Interviewer: The starting design is an antibody Fv against nuclear transport factor 2 from Dictyostelium discoideum.

The Fv: VH: EVQLVQSGAEVKKPGESLKISCKASGYRFTNGWINWVRQMPGKGLEWMGRIHPQDSDTNYAGKFKDQVTISADKSISTAYLQWSSLKASDTAMYYCARHYDQKYGYFDYWGQGTLVTVSS VL: DIQMTQSPSSLSASVGDRVTITCRASQDIRNYLNWYQQKPGKAPKLLIYWASYLQTGVPSRFSGSGSGTDFTFTISSLQPEDIATYYCQQYKNLPYTFGQGTKVEIK

The target: MQSVDPQVVGVGKQFVEHYYGIFDSNRAGLTQIYQQQTTLTWEGKFLSGADAIVKHIVELPFQQTNRKINSIDCQQTYQPGIMITVTGTLIIDGEAKNQLKFVQVFNLASNNGSFLLINDFFRLVLD

A model of the two together, with the target as the first chain:
């Protein structure tokens, strides 16, 4: 029987909970997560570096976000690192009519016993 | 670190109402589910239902539907389990437990339990 | 509702023994199966999810296997601190349901 290393899954889940905890509480706090070498593709727009990424996220036309997470899948990468795929529903400004399905992919790289966010893909799912 | 802290033990008589609580900390309360699980004395675990505090989306196991009410107060990160009229058969340990993502209902953090004793 | 049936209801084994518990679902649940440990007087603790994934911090002597309807939980070398009741739980469909539990004791 084949399975993903439980440590990989544990780290990935903790990262997701931490990331969305900050995003949905105070997006400016994501400066703690995004690095100078991080890239984000947000709905097709490519952004590089913590300053550009956080600026983009803070300036999104949302006052408040919450979400219901559907799934979190994690795999170890060869780099090494952890690739994480998240699906869920994004709830904008507390309004039921503003519920949007999303997928987000995080790539974490191993760095001195911890993990750094290197790649981030965010996409609304229109179907 | 994630914690679920439940209200203290209760001794009640049949017909009385009761509301027990589960206060969450260490994560964003509105991003995950709270479940209630019953364990009757000497028996196994029974899932009673769950609530998503963001929108109060609630599901009950059939045997508990209309027997209890599950609710949440987002402002104090607290979920509740409530009876309008207790029965002796409600004597049990009650746990709250969370799962973060909707699809994977594995309960990674549990409260310490609330013992409810209902006797005349 | 999906019924979960564990076997055996109880067992006794010596320290160092391999212990095996089975869980059968009344219908196909793919890999949507968890295993919990409950020590006397304590809340349950998640050990295994998705049939075979170890929760963070759980010793490697615990393992799970199976898919579909037949699942196995194994303790490769029983330790004194493993005295507990073990529960399987399916989460493919609501309502979530538990097996009746297996009490594990040291001889």
């Amino acid at each position: 029987m084949q399975s993903v290393d439980p440590q990989v899954v544990g780290v990935g889940k903790q990262f997701v909970e931490h990331y969305y905890g900050i995003f949905d509480s105070n997006r400016a706090g994501l400066t703690q997560i995004y690095q100078q070498q991080t890239t984000l593709t947000w709905e097709g727009k490519f952004l590089s570096g913590a300053d550009a990424i956080v600026k983009h996220i803070v300036e999104l036309p949302f006052q408040q976000t919450n979400r219901k997470i559907n799934s979190i899948d994690c795999q170890q990468t060869y780099q090494p690192g952890i690739m994480i795929t998240v699906t869920g529903t994004l709830i904008i400004d507390g309004e039921a009519k503003n519920q949007l399905k999303f997928v987000q992919v995080f790539n974490l790289a191993s760095n001195n016993g911890s993990f750094l966010l290197i790649n981030d893909f965010f996409r609304l799912v229109l179907d | 670190e994630v914690q679920l802290v439940q209200s203290g033990a209760e001794v009640k008589k049949p017909g009385e109402s009761l509301k027990i609580s589960c206060k969450a900390s260490g994560y964003r309360f509105t991003n995950g589910w709270i479940n209630w699980v019953r364990q009757m004395p000497g028996k196994g675990l029974e899932w009673m239902g769950r609530i998503h505090p963001q929108d109060s989306d609630t599901n009950y196991a059939g045997k508990f539907k209309d027997q209890v009410t599950i609710s949440a107060d987002k402002s104090i990160s607290t979920a509740y389990l409530q009876w309008s009229s207790l029965k002796a058969s409600d004597t049990a340990m009650y746990y709250c437990a969370r799962h973060y993502d909707q699809k994977y209902g594995y309960f990674d953090y549990w409260g310490q339990g609330t013992l409810v004793t209902v006797s005349s | 509702d999906i019924q979960m049936t564990q076997s055996p209801s109880s067992l006794s084994a010596s320290v160092g023994d391999r212990v095996t518990i089975t869980c059968r679902a009344s219908q196909d649940i793919r890999n949507y199966l968890n295993w919990y440990q409950q020590k006397p007087g304590k809340a349950p603790k998640l050990l295994i999810y998705w049939a075979s994934y170890l929760q963070t911090g759980v010793p490697s002597r615990f393992s799970g296997s199976g898919s579909g309807t037949d699942f196995t939980f194994t303790i490769s070398s029983l330790q004194p601190e493993d005295i507990a009741t073990y529960y399987c739980q399916q989460y493919k469909n609501l309502p979530y349901t538990f097996g009746q539990g297996t009490k594990v004791e040291i001889k």

How does it sit?

Designer: It has no reliable predicted placement. All structures here are computed rather than measured, as is every verdict on whether a swap strengthens binding, weakens it or leaves it alone. H: and L: mark the binder's heavy and light chains, target residues have no prefix, and numbering is sequential along each chain. Each step is compared with the parent, the best design so far.

Interviewer: The first step makes H:Q102E and H:Y104W in CDR-H3. What happens?

Designer: The modelled interaction gets much stronger, and this becomes the parent. A defined pose appears, with H:E102 forming backbone-to-backbone hydrogen bonds to I69 and N70 on a target strand and resting against N70. H:W104 hydrogen-bonds to the backbone of I72. Because the swaps arrive together, this step credits neither alone.

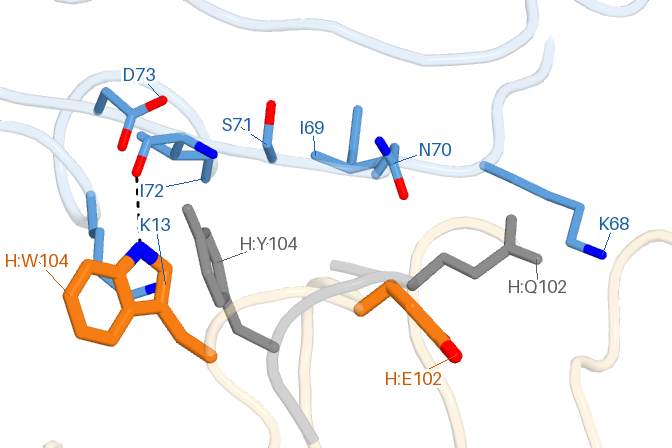
H:Q102E and H:Y104W near K13 and K68 through D73, with old side chains gray, new ones orange and target residues blue. In every panel, a dashed line is a polar contact in that particular model; the text goes by what most predictions agree on, which may be fewer bonds.

Interviewer: What about H:G32H, in CDR-H1?

Designer: That is expected to hurt badly, so the parent stays. The glycine has no consistent contact with the target, and with histidine the binder no longer has a dependable pose. The contacts don't reveal why.

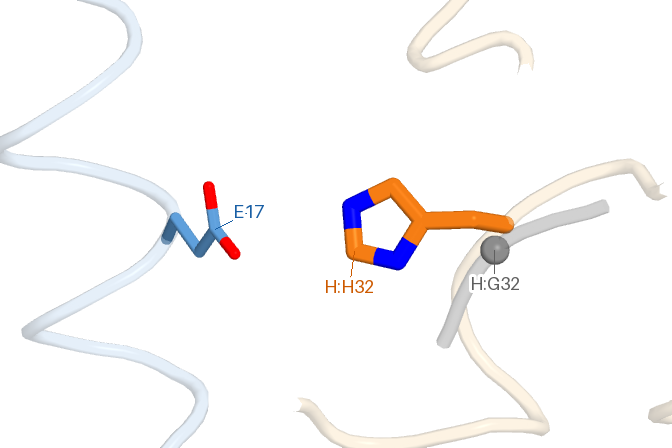
H:G32H shown with target residue E17.

Interviewer: And H:Y100W together with H:W104Y?

Designer: The modelled interaction gets far weaker, and both are dropped. In the parent, H:Y100 lies against E17, I69 and I72, while H:W104 bonds to the I72 backbone. With the swaps, the placement becomes uncertain. Tryptophan may be too bulky at H:100, or tyrosine may miss the hydrogen bond at H:104, or both.

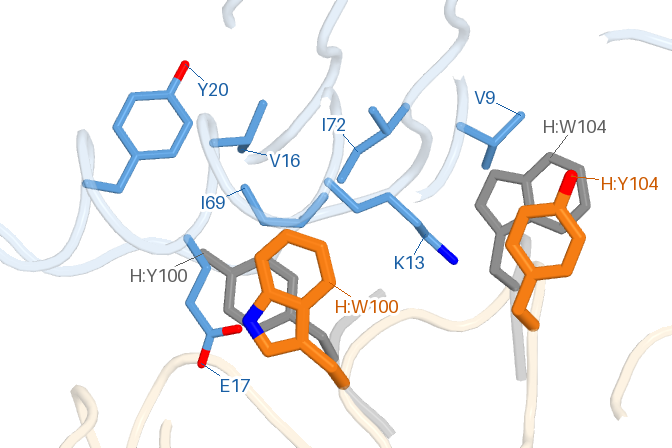
H:Y100W and H:W104Y with target residues including V9, K13, E17, I69 and I72.

Interviewer: How does the framework swap L:Y49L fare?

Designer: It is expected to hurt, so the tyrosine stays. Its ring rests on V9 in a target helix, whereas the shorter leucine makes no lasting contact. CDR-H3 shifts too. It gains some packing on N70 and S71, but H:E102 stops resting against N70, H:K103 loses its salt bridge to D73, and H:W104 loses its bond to I72. This framework residue may therefore help seat the heavy chain's loop.

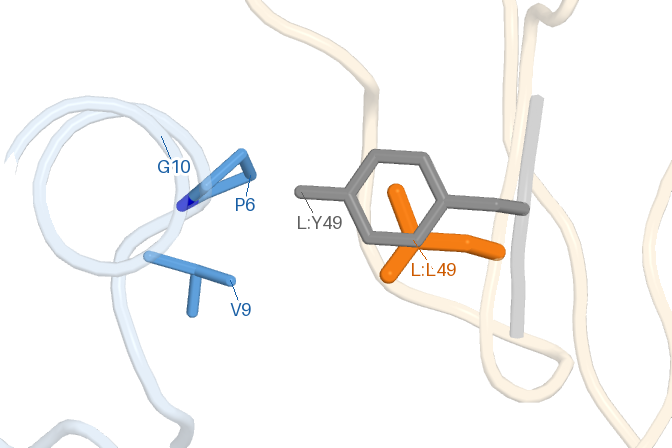
L:Y49L beside target residues P6, V9 and G10.

Interviewer: What does H:G32Y do?

Designer: It makes the modelled interaction much stronger and is carried forward. Where glycine offers no side chain, tyrosine lies against E17 and hydrogen-bonds to it. H:W104 also picks up contact with V9. Since histidine does so poorly here, simply adding a ring is not enough. Tyrosine's length and hydroxyl probably suit the E17 carboxylate.

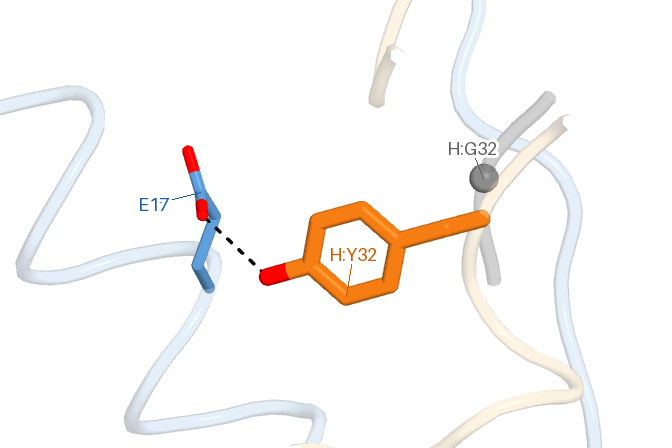
H:G32Y shown with target residue E17.

Interviewer: Back in CDR-H3, what comes of H:D101V?

Designer: A far weaker modelled interaction, so the aspartate is retained. It forms a salt bridge with K13 while touching I69 and I72, linking the target's helix and strand. Valine cannot pair with lysine's charge, which may be why no convincing pose remains.

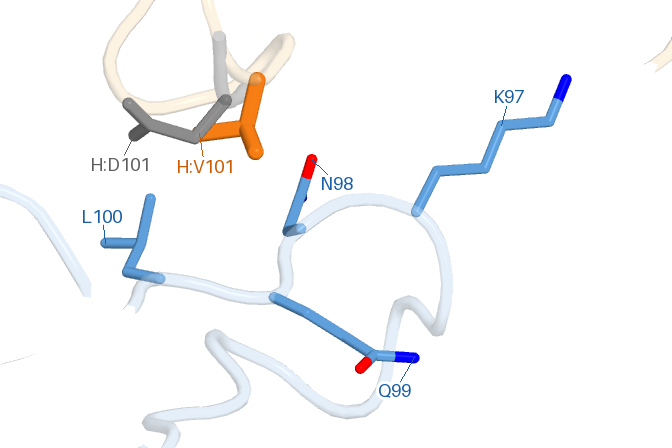
H:D101V with the parent overlaid on the variant's pose, near target residues K97 through L100.

Interviewer: And H:W104K?

Designer: That swap is expected to hurt greatly and is left behind. In this parent the tryptophan presses against V9 and K13 and bonds to the I72 backbone. With lysine, the pose is unresolved. Losing the broad ring and putting a positive charge near K13 are both plausible causes.

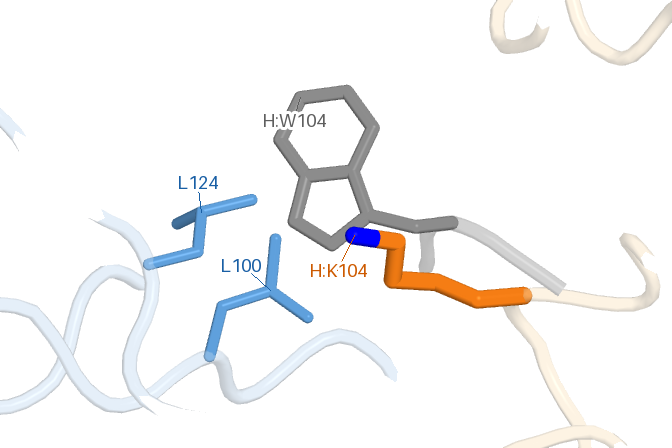
H:W104K with the parent overlaid on the variant's pose, near target residues L100 and L124.

Interviewer: What happens with H:H52F in CDR-H2?

Designer: The modelled interaction gets stronger, giving a new parent. Histidine touches K68, while phenylalanine reaches both K68 and I91. A nonpolar ring plausibly suits the surface formed by isoleucine and lysine's hydrocarbon stem. Nearby, H:N31 takes over a hydrogen bond to N66 from H:R28, which now leans on S25, and H:D55 gives up its packing against K68.

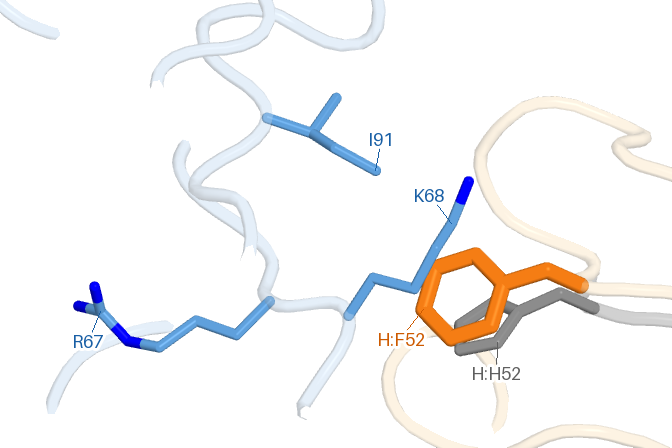
H:H52F beside target residues R67, K68 and I91.

Interviewer: How about H:E102T combined with L:L54F in CDR-L2?

Designer: Together they are expected to hurt a great deal, and neither is kept. The parent's H:E102 pairs its backbone with I69 and N70, while L:L54 only grazes P6. The variant cannot be placed reliably. Threonine branches close to the backbone and might disturb that pairing, but its effect cannot be separated from the phenylalanine's.

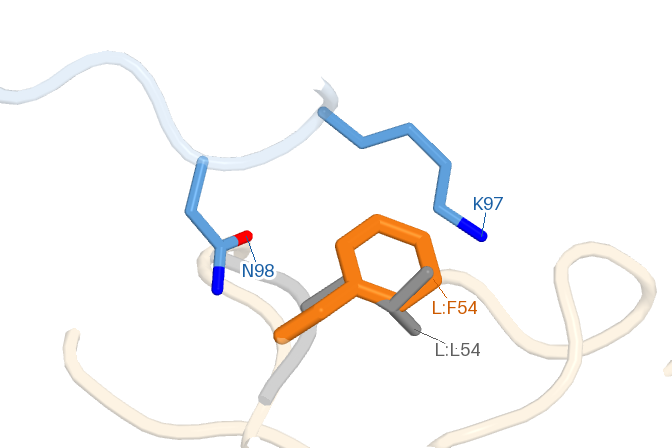
L:L54F with the parent overlaid on the variant's pose, near target residues K97 and N98.

Interviewer: What about H:D101I with H:K103N?

Designer: The modelled interaction weakens sharply, and the parent stands. H:D101 has its salt bridge to K13, and H:K103 has one to D73, along with a backbone bond to N70 and contact with S71. The swaps remove both charges and leave no trustworthy pose. That echoes the valine result at H:101, though the asparagine may contribute.

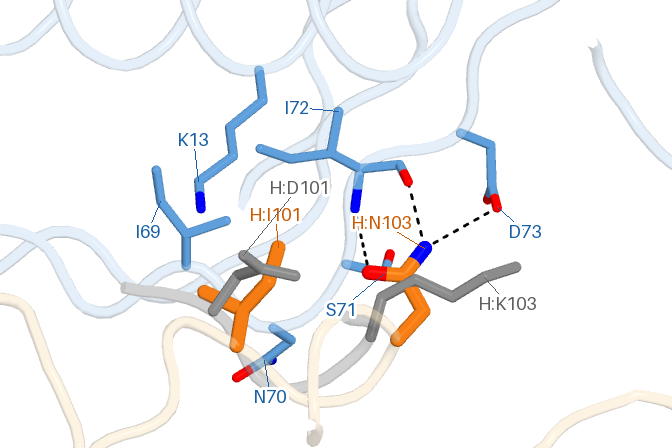
H:D101I and H:K103N with target residues K13 and I69 through D73.

Interviewer: And H:Q54G, in CDR-H2, with H:K103S?

Designer: This pair is expected to help, and both enter the parent. Glycine gives up glutamine's hydrogen bond to N66 and its packing on N66 and I91, merely brushing N66 and G94. Serine loses the D73 salt bridge, keeps the N70 and S71 contacts, and adds a hydrogen bond to the I72 backbone. Meanwhile, K13 trades contact with H:W104 for contact with H:Y100 and a hydrogen bond to H:Y106. A small hydroxyl side chain may fit well against the strand, but either swap could account for the gain.

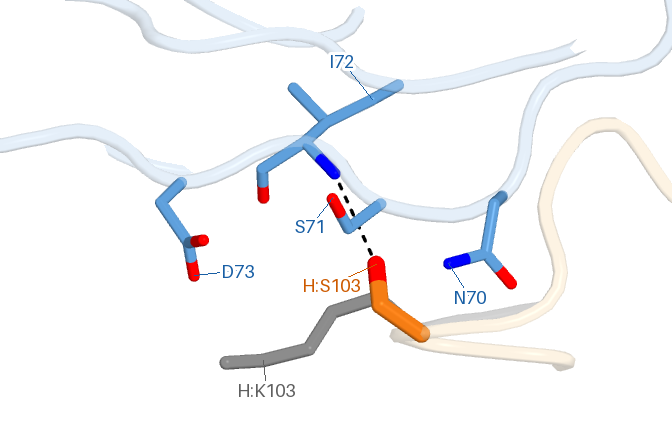
H:K103S beside target residues N70 through D73.

Interviewer: What does L:L54Y do?

Designer: Predicted binding is essentially unchanged, so leucine stays. Tyrosine turns a glancing touch on P6 into fuller packing, H:R28 regains its bond to N66, and H:N31 meets R67. Extra contacts do not always bring a predicted benefit.

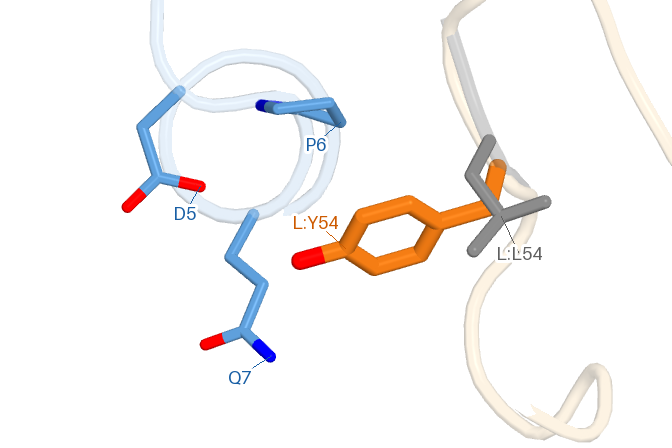
L:L54Y beside target residues D5, P6 and Q7.

Interviewer: How do H:D55H and H:S103V fare together?

Designer: They leave the modelled interaction much weaker and are discarded. H:D55 forms a salt bridge with K68, touches I91 and hydrogen-bonds to Q99, while H:S103 bonds to the backbones of N70 and I72. The variant has no settled placement. Histidine lacks the negative charge and valine lacks the hydroxyl, so either loss could be responsible.

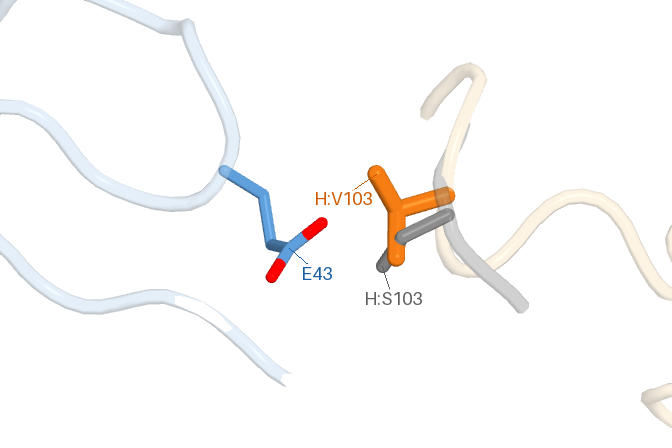
H:S103V with the parent overlaid on the variant's pose, near target residue E43.

Interviewer: And H:R28S in CDR-H1 with L:Y53G in CDR-L2?

Designer: They are expected to hurt, so the parent holds. Arginine lies along D24 and S25 and bonds to the D24 backbone, whereas serine just skims G21. Tyrosine covers P6 and V9 and bonds to the V4 backbone, whereas glycine hardly reaches P6. H:T30 and H:N31 settle against N66, but H:F52 loses I91 and H:R98 loses its salt bridge to E17. Shortening both side chains seems to loosen the edges of the interface, with each swap's share unknown.

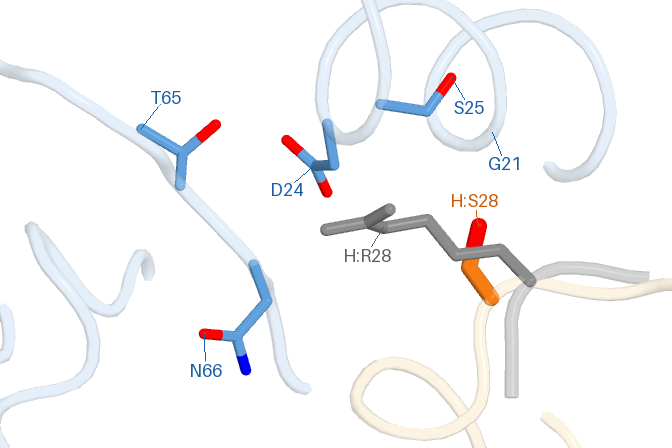
H:R28S with target residues G21, D24, S25, T65 and N66.

Interviewer: Which design comes out best overall?

Designer: The one carrying H:G32Y, H:H52F, H:Q54G, H:Q102E, H:K103S and H:Y104W. Its modelled interaction is far stronger than the starting design's, and its interface is predicted with confidence.

Its sequence: VH: EVQLVQSGAEVKKPGESLKISCKASGYRFTNYWINWVRQMPGKGLEWMGRIFPGDSDTNYAGKFKDQVTISADKSISTAYLQWSSLKASDTAMYYCARHYDESWGYFDYWGQGTLVTVSS VL: DIQMTQSPSSLSASVGDRVTITCRASQDIRNYLNWYQQKPGKAPKLLIYWASYLQTGVPSRFSGSGSGTDFTFTISSLQPEDIATYYCQQYKNLPYTFGQGTKVEIK

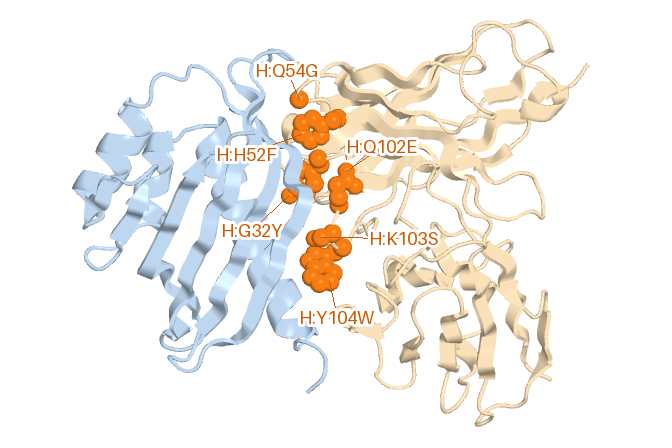
The whole final complex, with the target pale blue, the binder pale orange and side chains that differ from the start as orange spheres.

Interviewer: So what does this target want from a binder?

Designer: The predictions favor a CDR-H3 that runs along the I69 to I72 strand, pairing backbones through H:E102 and H:S103, while also gripping the neighboring helix. That grip uses tyrosine at H:100, an aspartate at H:101 facing K13, and tryptophan at H:104 reaching V9 and I72. Serine suits H:103, at least alongside glycine at H:54.

Around that core, they favor tyrosine at H:32 for E17, a nonpolar ring at H:52 for K68 and I91, and tyrosine at L:49 for V9. Paired swaps suggest, less firmly, keeping an acid at H:55 opposite K68, arginine at H:28 and tyrosine at L:53. L:54 accepts leucine or tyrosine.

They argue against histidine at H:32, branched nonpolar residues at H:101, lysine at H:104 and leucine at L:49. Tryptophan at H:100, threonine at H:102, and valine or asparagine at H:103 also warrant caution, though each appears only alongside another swap.